Researcher: The target is a cyclophilin-like domain-containing protein from Bacillota. Its site mixes aromatic and aliphatic side chains with acidic ones, so a binder must cover greasy surface without stranding charges away from water.

The target sequence is MKKMCLGLCLLMIISGCQKQSQNDLSDTYQEDYSHETTNKQNKGDNDMQQLTLTIHHQDFSVTLEDNATVTEFMKYLPMTITMDELHGNEKYYYMNQKLPTNAQSVDFIEAGDLMLFGDNCLVLFYKSFQTSYTYTRLGHVDDVNGFIKQIDSNSLQVNIYQ

The starting minibinder, 89 residues long, is MSEAGEKLLEAILKVMRLYLQMVADDPEVSEKLREKARRLLEEMKNGSGPFPEFRKKLEKAIKKNAQMAARVAEDYLFKNGIEDFSFAQ

Predicted structure:
Amino acid sequence: MKKMCLGLCLLMIISGCQKQSQNDLSDTYQEDYSHETTNKQNKGDNDMQQLTLTIHHQDFSVTLEDNATVTEFMKYLPMTITMDELHGNEKYYYMNQKLPTNAQSVDFIEAGDLMLFGDNCLVLFYKSFQTSYTYTRLGHVDDVNGFIKQIDSNSLQVNIYQ
Amino acid sequence: MSEAGEKLLEAILKVMRLYLQMVADDPEVSEKLREKARRLLEEMKNGSGPFPEFRKKLEKAIKKNAQMAARVAEDYLFKNGIEDFSFAQ
């Protein structure tokens, strides 16, 4: 079991981290003349959206990010999906649809994170760990402890609805 | 597929074979796991079992980007019992 951790030294041979193509945007800099984000004021009410995951007949709320990816994702709810296991730390599902992406380095995954990998792979993490992969954040499970108690290494059926 | 894509394909397959060979030769792992690694190596060598379908998925993912290709390879090994292989951890 722990002997397999020796694979770390082989892991980065492929991760050459190349940009797949050069960015040729010659005017990547543009001035916005009246930009203003002046003093952005945080919202006092905290109007964050949520969705519900039902797993083994138990409901878990997820607090969602406020981004274009989440906005588009919500249009496909409700859905019932079967998520596959990977690495003992995540469940994933490839959607038939593509979503807008804003993939960024996260460096550290937290159990309960809900993320998009690429433009169509929904990932629900149930362990915390370091990663060099990039993701678009979608949300985070509110009751992480209750959630992870429902998870084992098998495929996971999840009902997702708002 | 582009020449760069072909190079990435072969690099991923080479790393997978090296890892599987390391598992197959490791006296510290169970015989069950060594046997799974040997079976996968043979399937990769002969183009048999689920390997041809995996190769097609891998080629598709390479056209999108290297991270997706790495994920496809990790999923293939995981679903075939080699659960600790990762390019990103």
């Amino acid at each position: 079991m722990k002997k397999m951790c020796l694979g770390l030294c082989l892991l980065m041979i492929i991760s050459g981290c190349q940009k797949q193509s050069q960015n040729d945007l010659s005017d990547t800099y543009q001035e916005d003349y009246s930009h203003e984000t002046t003093n952005k004021q945080n919202k006092g009410d905290n109007d964050m959206q949520q969705l519900t995951l039902t797993i083994h007949h138990q409901d878990f709320s997820v607090t969602l990010e406020d981004n274009a990816t989440v906005t588009e994702f919500m249009k496909y709810l409700p859905m019932t999906i079967t998520m596959d296991e990977l690495h003992g730390n995540e469940k994933y599902y490839y959607m038939n649809q593509k979503l807008p992406t804003n993939a960024q380095s996260v460096d550290f995954i937290e159990a309960g994170d809900l993320m998009l990998f690429g433009d169509n792979c929904l990932v629900l993490f149930y362990k915390s760990f370091q990663t060099s992969y990039t993701y678009t954040r979608l949300g985070h499970v509110d009751d992480v402890n209750g959630f992870i108690k429902q998870i084992d290494s098998n495929s996971l059926q999840v009902n997702i609805y708002q | 597929m582009s020449e760069a894509g072909e190079k990435l394909l072969e690099a991923i397959l080479k790393v997978m074979r090296l890892y599987l060979q390391m598992v197959a030769d490791d006296p510290e792992v169970s015989e069950k796991l060594r046997e799974k690694a040997r079976r996968l190596l043979e399937e990769m060598k002969n183009g048999s079992g689920p390997f041809p379908e995996f190769r097609k998925k891998l080629e598709k993912a390479i056209k999108k980007n290297a991270q997706m290709a790495a994920r496809v390879a990790e999923d293939y090994l995981f679903k075939n019992g080699i659960e600790d292989f990762s390019f990103a951890q």

How do they meet?

Modeller: Every structure and outcome here is computed, so the verdicts reflect predicted interfaces and no measured affinity. The binder's helix 4 lies across target strands and loops that include L86, H87, Y92, F117 and Y133. Its helix 1 and tail loop also touch a helix near the target's N-terminus. Each round alters the best design so far, the template, and is judged against it.

Researcher: What does D75->Y do in the binder's helix 4?

Modeller: It ranks worse, and the starting design remains the template. D75 hydrogen-bonds to target Y92, whereas the tyrosine variant cannot be placed reliably. A large, rigid ring may fit poorly here, but there are no dependable new contacts to confirm that.

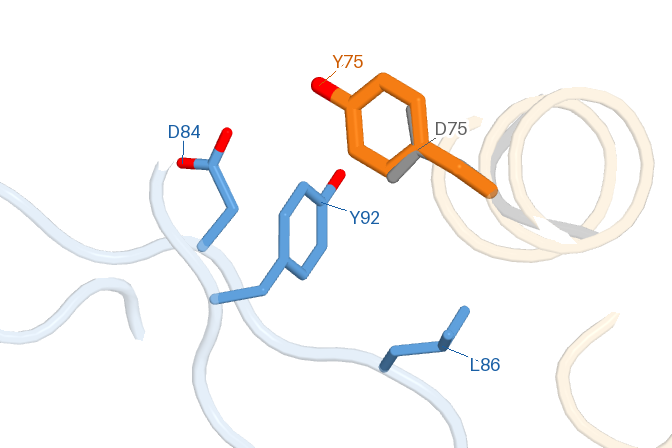
D75->Y overlaid on the earlier pose, with the old side chain gray, the new one orange, and target D84, L86 and Y92 blue. Here and below, any dashes link polar atoms that lie close in one sampled model; only those that persist from model to model count as bonds in the text.

Researcher: And F78->Y, a turn further along?

Modeller: That is superior by the score and is kept. Both rings rest against target E85, L86 and H87. The added hydroxyl may suit this partly polar patch, though no new hydrogen bond appears.

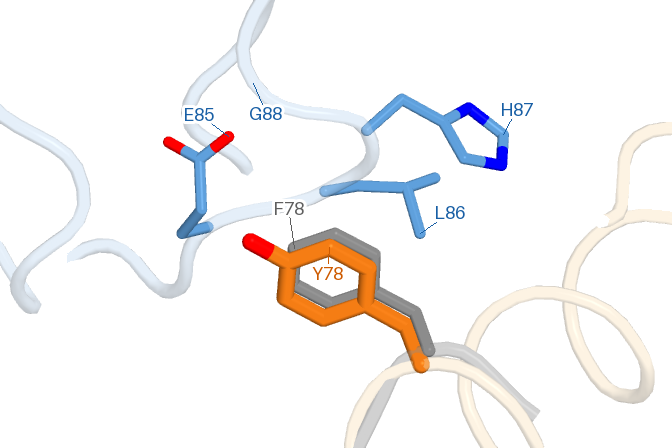
F78->Y beside target E85, L86, H87 and G88.

Researcher: How does D84->G fare in the binder's tail loop?

Modeller: It is predicted to bind better and joins the template. Either residue only grazes target K3. Target H87 changes partners, losing hydrogen bonds to binder Q89 and the F85 backbone and gaining one to binder E74. Glycine's flexibility may let the loop settle differently.

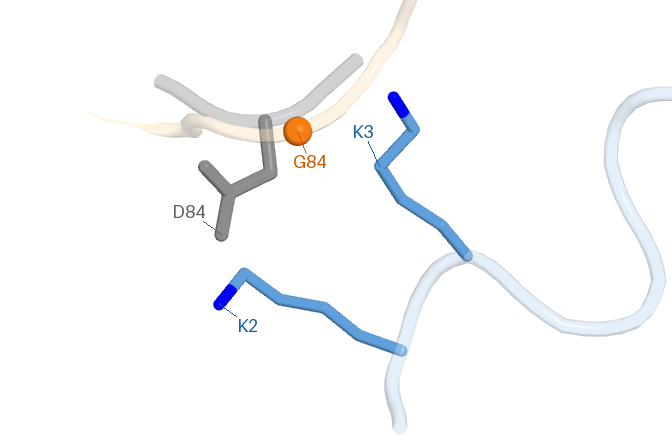
D84->G with target K2 and K3.

Researcher: What about K14->M in helix 1?

Modeller: The ranking is about the same, so K14 stays. Neither side chain makes lasting contact with the target, which fits the indifference to losing this charge.

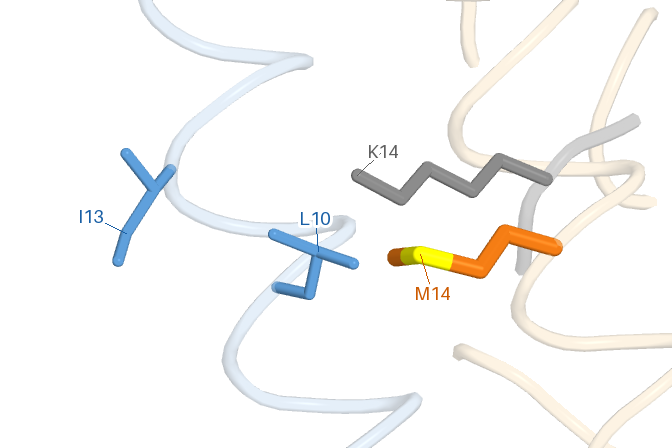
K14->M with target L10 and I13.

Researcher: Back in helix 4, what comes of D75->I?

Modeller: It ranks far better and becomes the template. Aspartate's hydrogen bond to target Y92 gives way to isoleucine packed against target L86, Y92 and Y94. Binder K79 also loses its hydrogen bond to Y92, and binder M68 its packing with target F117. I infer that a medium-sized, branched hydrocarbon covers this greasy patch well enough to outweigh those losses, where tyrosine is too bulky.

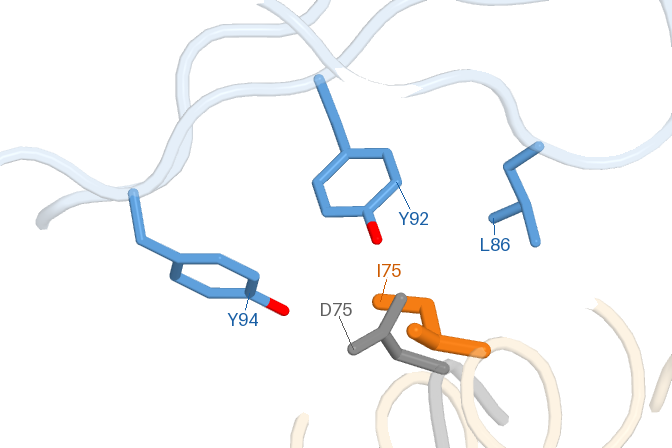
D75->I beside target L86, Y92 and Y94.

Researcher: What happens with M68->E in helix 4 plus E83->P in the tail?

Modeller: The pair ranks better, and both carry forward. M68 only brushes target F117, while E68 lightly touches F117, G118 and D119. Binder position 83 has no stable contact either way. Elsewhere, binder R71 gains a hydrogen bond to target Y94, and binder E74 stops packing against target H87. Proline might stiffen the loop, but neither substitution can be credited alone.

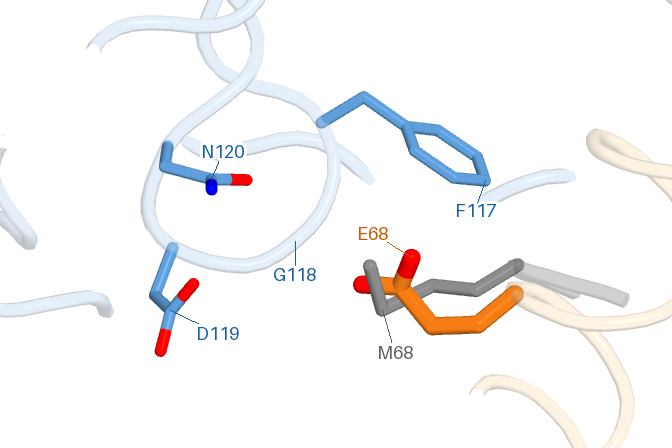
M68->E with target F117, G118, D119 and N120.

Researcher: And S86->T with Q89->N, both in the tail?

Modeller: They are about level by the score and are not kept. Binder position 86 skims target H87 before and after, adding L11 as threonine. Position 89 goes from faint contact with target F129 and Q130 to faint contact with L8, L11, Q130 and S132. The binder shifts, and its F87 leaves target L10. Trading such marginal contacts seems to matter little.

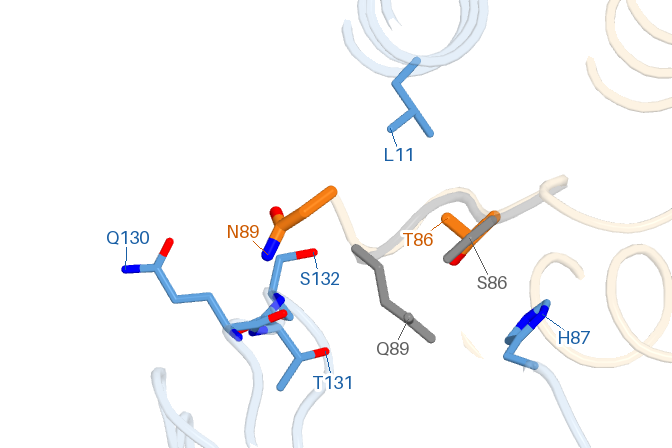
Q89->N and S86->T, with the old binder overlaid on the new pose, beside target L11, H87, Q130, T131 and S132.

Researcher: How does M22->E in helix 1 compare?

Modeller: Predicted binding is essentially unchanged, so M22 remains. Methionine lies against target K2 and L6, while glutamate hardly reaches K2 and M4. That packing appears dispensable, and the new charge forms no salt bridge with the lysine.

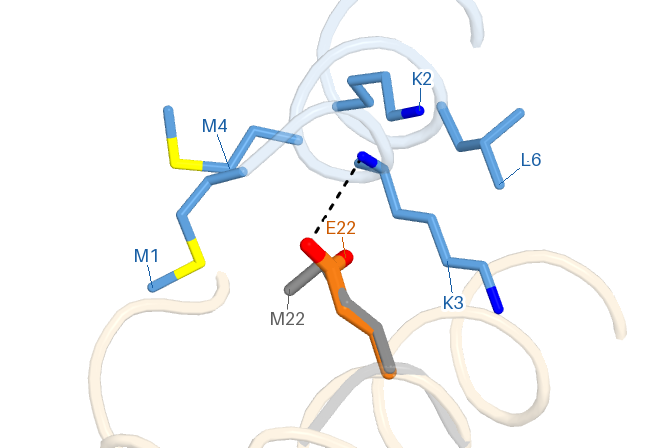
M22->E with target M1, K2, K3, M4 and L6.

Researcher: This round combines L8->F and Y19->V in helix 1 with Y78->M in helix 4. What is the result?

Modeller: It is far inferior by the score, and the template stands. Binder position 8 goes from grazing target I14 to packing against C17, and position 19 moves from target K3 and L6 to L10. M78 retains target E85 and L86 but loses H87. In the shifted pose, binder E74, F85 and S86 gain contacts with that histidine, while binder F87 loses target L10. Removing the ring at 78 may hurt, but its effect cannot be separated from the helix 1 changes.

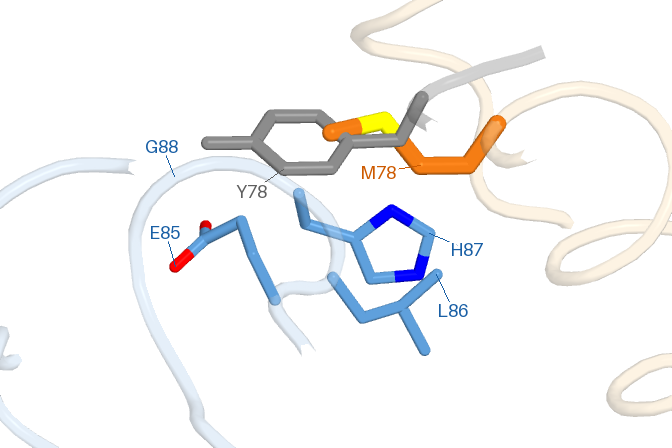
Y78->M beside target E85, L86, H87 and G88.

Researcher: What of N65->Y, in the loop before helix 4, with E74->R in the helix itself?

Modeller: That variant is predicted to bind far worse and is set aside. N65 has no regular target partner, but E74 hydrogen-bonds to target H87 and Y133 and leans on Y133. The variant has no trustworthy placement. Replacing a hydrogen-bond acceptor with a longer, positive donor plausibly disrupts this network, though the new tyrosine may contribute.

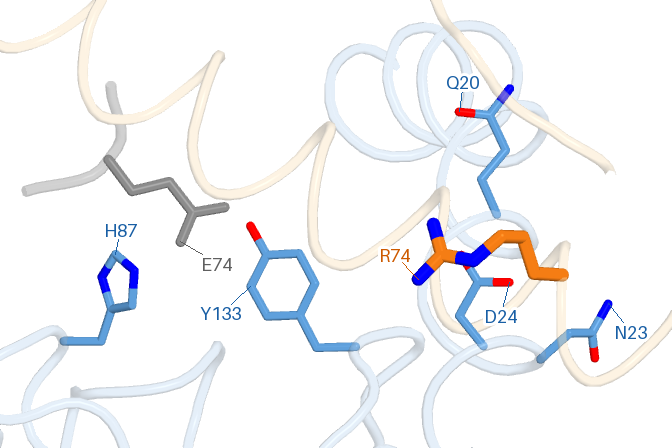
E74->R overlaid on the earlier pose, with target Q20, N23, D24, H87 and Y133.

Researcher: And A66->R, I75->A and Y78->F, all in helix 4?

Modeller: Together they rank far worse, so none is kept. A66 just reaches target I14, whereas R66 rests on target Q18. F78 keeps the tyrosine's partners. A75 merely brushes target L86 and Y92, giving up isoleucine's packing on these and Y94, and binder R71 loses its hydrogen bond to Y94. Uncovering that patch is a likely cost, although phenylalanine at 78 also ranks below tyrosine in the earlier comparison, and R66 is untested alone.

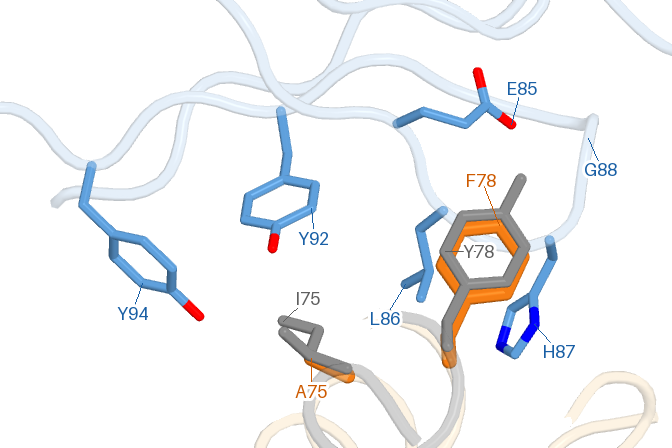
Y78->F and I75->A with target E85, L86, H87, G88, Y92 and Y94.

Researcher: In the same helix, what do A69->G, A70->M and V72->A give?

Modeller: A design that ranks better, and all three enter the template. Binder positions 69 and 72 have no persistent target contact before or after. A70 packs against target Y133, and the longer M70 reaches target I14 as well. Binder M22 gains packing with target M4, while binder R71 gains a backbone hydrogen bond to Y133 and loses its bond to target Y94. Methionine bridging two hydrophobic surfaces is a plausible explanation, but this round does not isolate it.

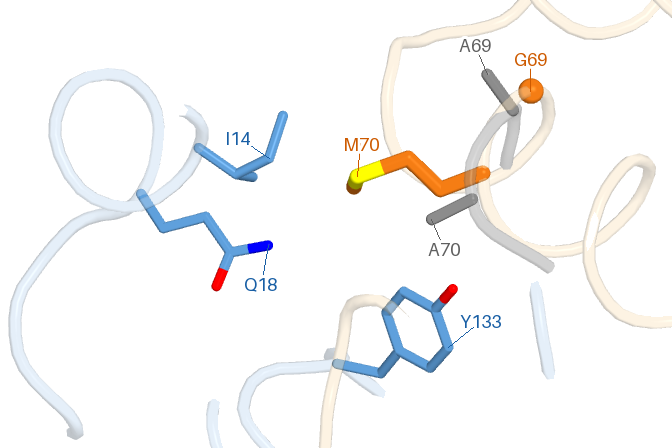
A70->M and A69->G with target I14, Q18 and Y133.

Researcher: How about M22->A in helix 1 and F87->Y in the tail?

Modeller: They are inferior by the score and are dropped. Alanine loses methionine's contact with target M4, and the ring at 87 moves from target L10 to S132 and Y133. The pose changes, giving binder R71, S86 and A88 new contacts. However, binder F85 leaves target L6, and the hydrogen bonds from binder A88 to target S132 and from binder Q89 to target N89 disappear. The tail may be less well seated, though either substitution could be responsible.

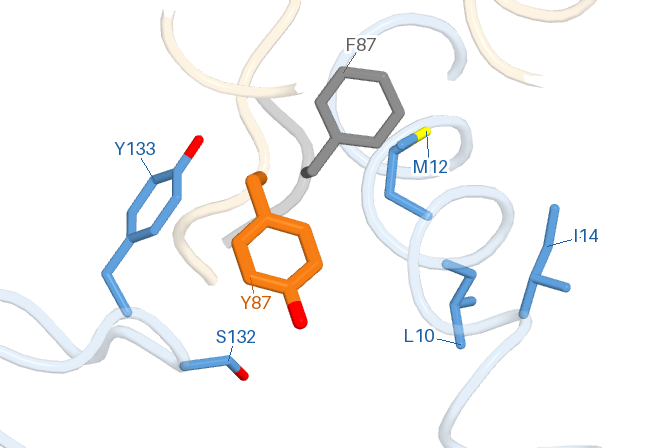
F87->Y with target L10, M12, I14, S132 and Y133.

Researcher: What follows from Q67->M and I75->E in helix 4, with A88->S in the tail?

Modeller: Predicted binding is far worse, leaving the template unchanged. Q67 packs against target F117 and Y133 and hydrogen-bonds to T134 and to the S132 and T134 backbones. I75 covers its hydrophobic patch, and A88 touches Y133 while pairing backbones with S132. The variant's position is too uncertain to read new contacts. Methionine cannot reproduce the amide's hydrogen bonds, and glutamate brings charge to greasy surface, so there are several possible causes.

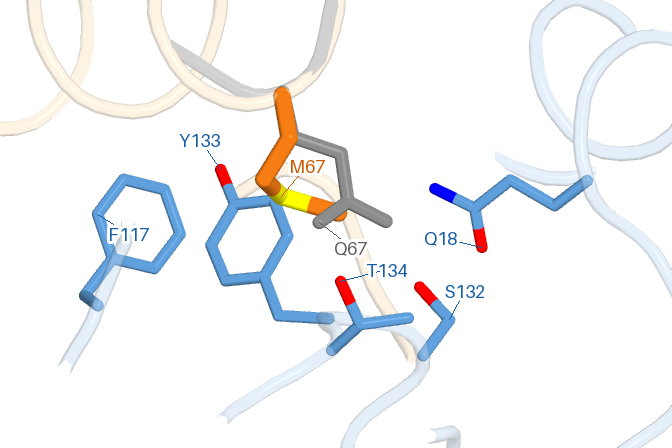
Q67->M overlaid on the earlier pose, with target Q18, F117, S132, Y133 and T134.

Researcher: And R71->D by itself in helix 4?

Modeller: It ranks far worse, so arginine stays. R71 forms a salt bridge with target E90, lies against F117 and makes a backbone hydrogen bond to Y133. With aspartate, no reliable arrangement emerges. A short acid presumably loses the packing and puts repulsion where there was attraction.

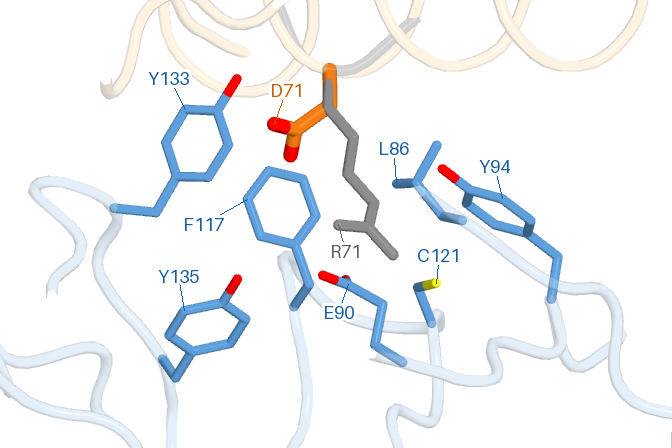
R71->D overlaid on the earlier pose, with target L86, E90, Y94, F117, C121, Y133 and Y135.

Researcher: What about M70->N in helix 4 with A88->E in the tail?

Modeller: The pair is predicted to bind worse and is not adopted. N70 keeps target Y133 but loses I14. E88 also keeps Y133, but lacks alanine's backbone bond to target S132 and sits near the like charge of target E90. As the pose moves, binder R71 loses its backbone bond to Y133, and binder F85 and F87 leave target L6 and L10. Lost packing and repulsion could each contribute.

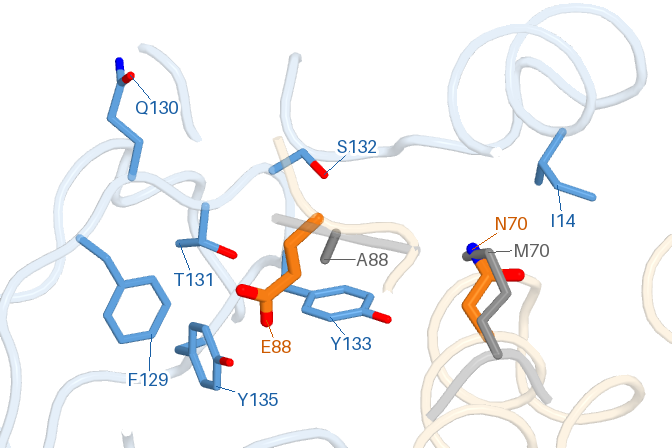
A88->E and M70->N with target I14, F129, Q130, T131, S132, Y133 and Y135.

Researcher: Which design comes out best overall?

Modeller: The one carrying M68->E, A69->G, A70->M, V72->A, D75->I, F78->Y, E83->P and D84->G. It ranks far better than the start, and its interface is predicted with confidence.

Its sequence is MSEAGEKLLEAILKVMRLYLQMVADDPEVSEKLREKARRLLEEMKNGSGPFPEFRKKLEKAIKKNAQEGMRAAEIYLYKNGIPGFSFAQ

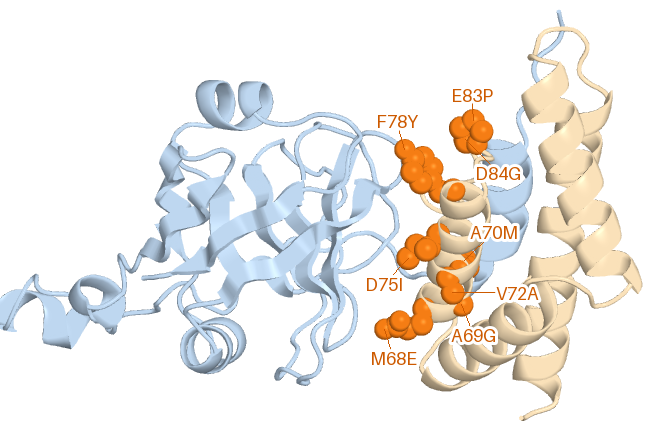
The final complex, with the target pale blue, the binder pale orange and side chains that differ from the start as orange spheres.

Researcher: So what does this target want from a binder?

Modeller: The predictions favor an interface carried by helix 4. Single substitutions support arginine at 71 opposite target E90, a branched hydrophobe such as isoleucine at 75 against target L86, Y92 and Y94, and tyrosine at 78 over target E85, L86 and H87. Combined substitutions suggest, less firmly, an amide at 67 for target T134, a long hydrophobe at 70 between target I14 and Y133, and glutamate at 74 for target H87 and Y133.

In the binder's tail, the favored design has glycine at 84, phenylalanines at 85 and 87 against target L6 and L10, and a small residue at 88 pairing backbones with target S132. The predictions disfavor aspartate at 71 and tyrosine at 75. With less certainty, they also argue against alanine or glutamate at 75, a positive charge at 74, an acid at 88 and losing the ring at 78.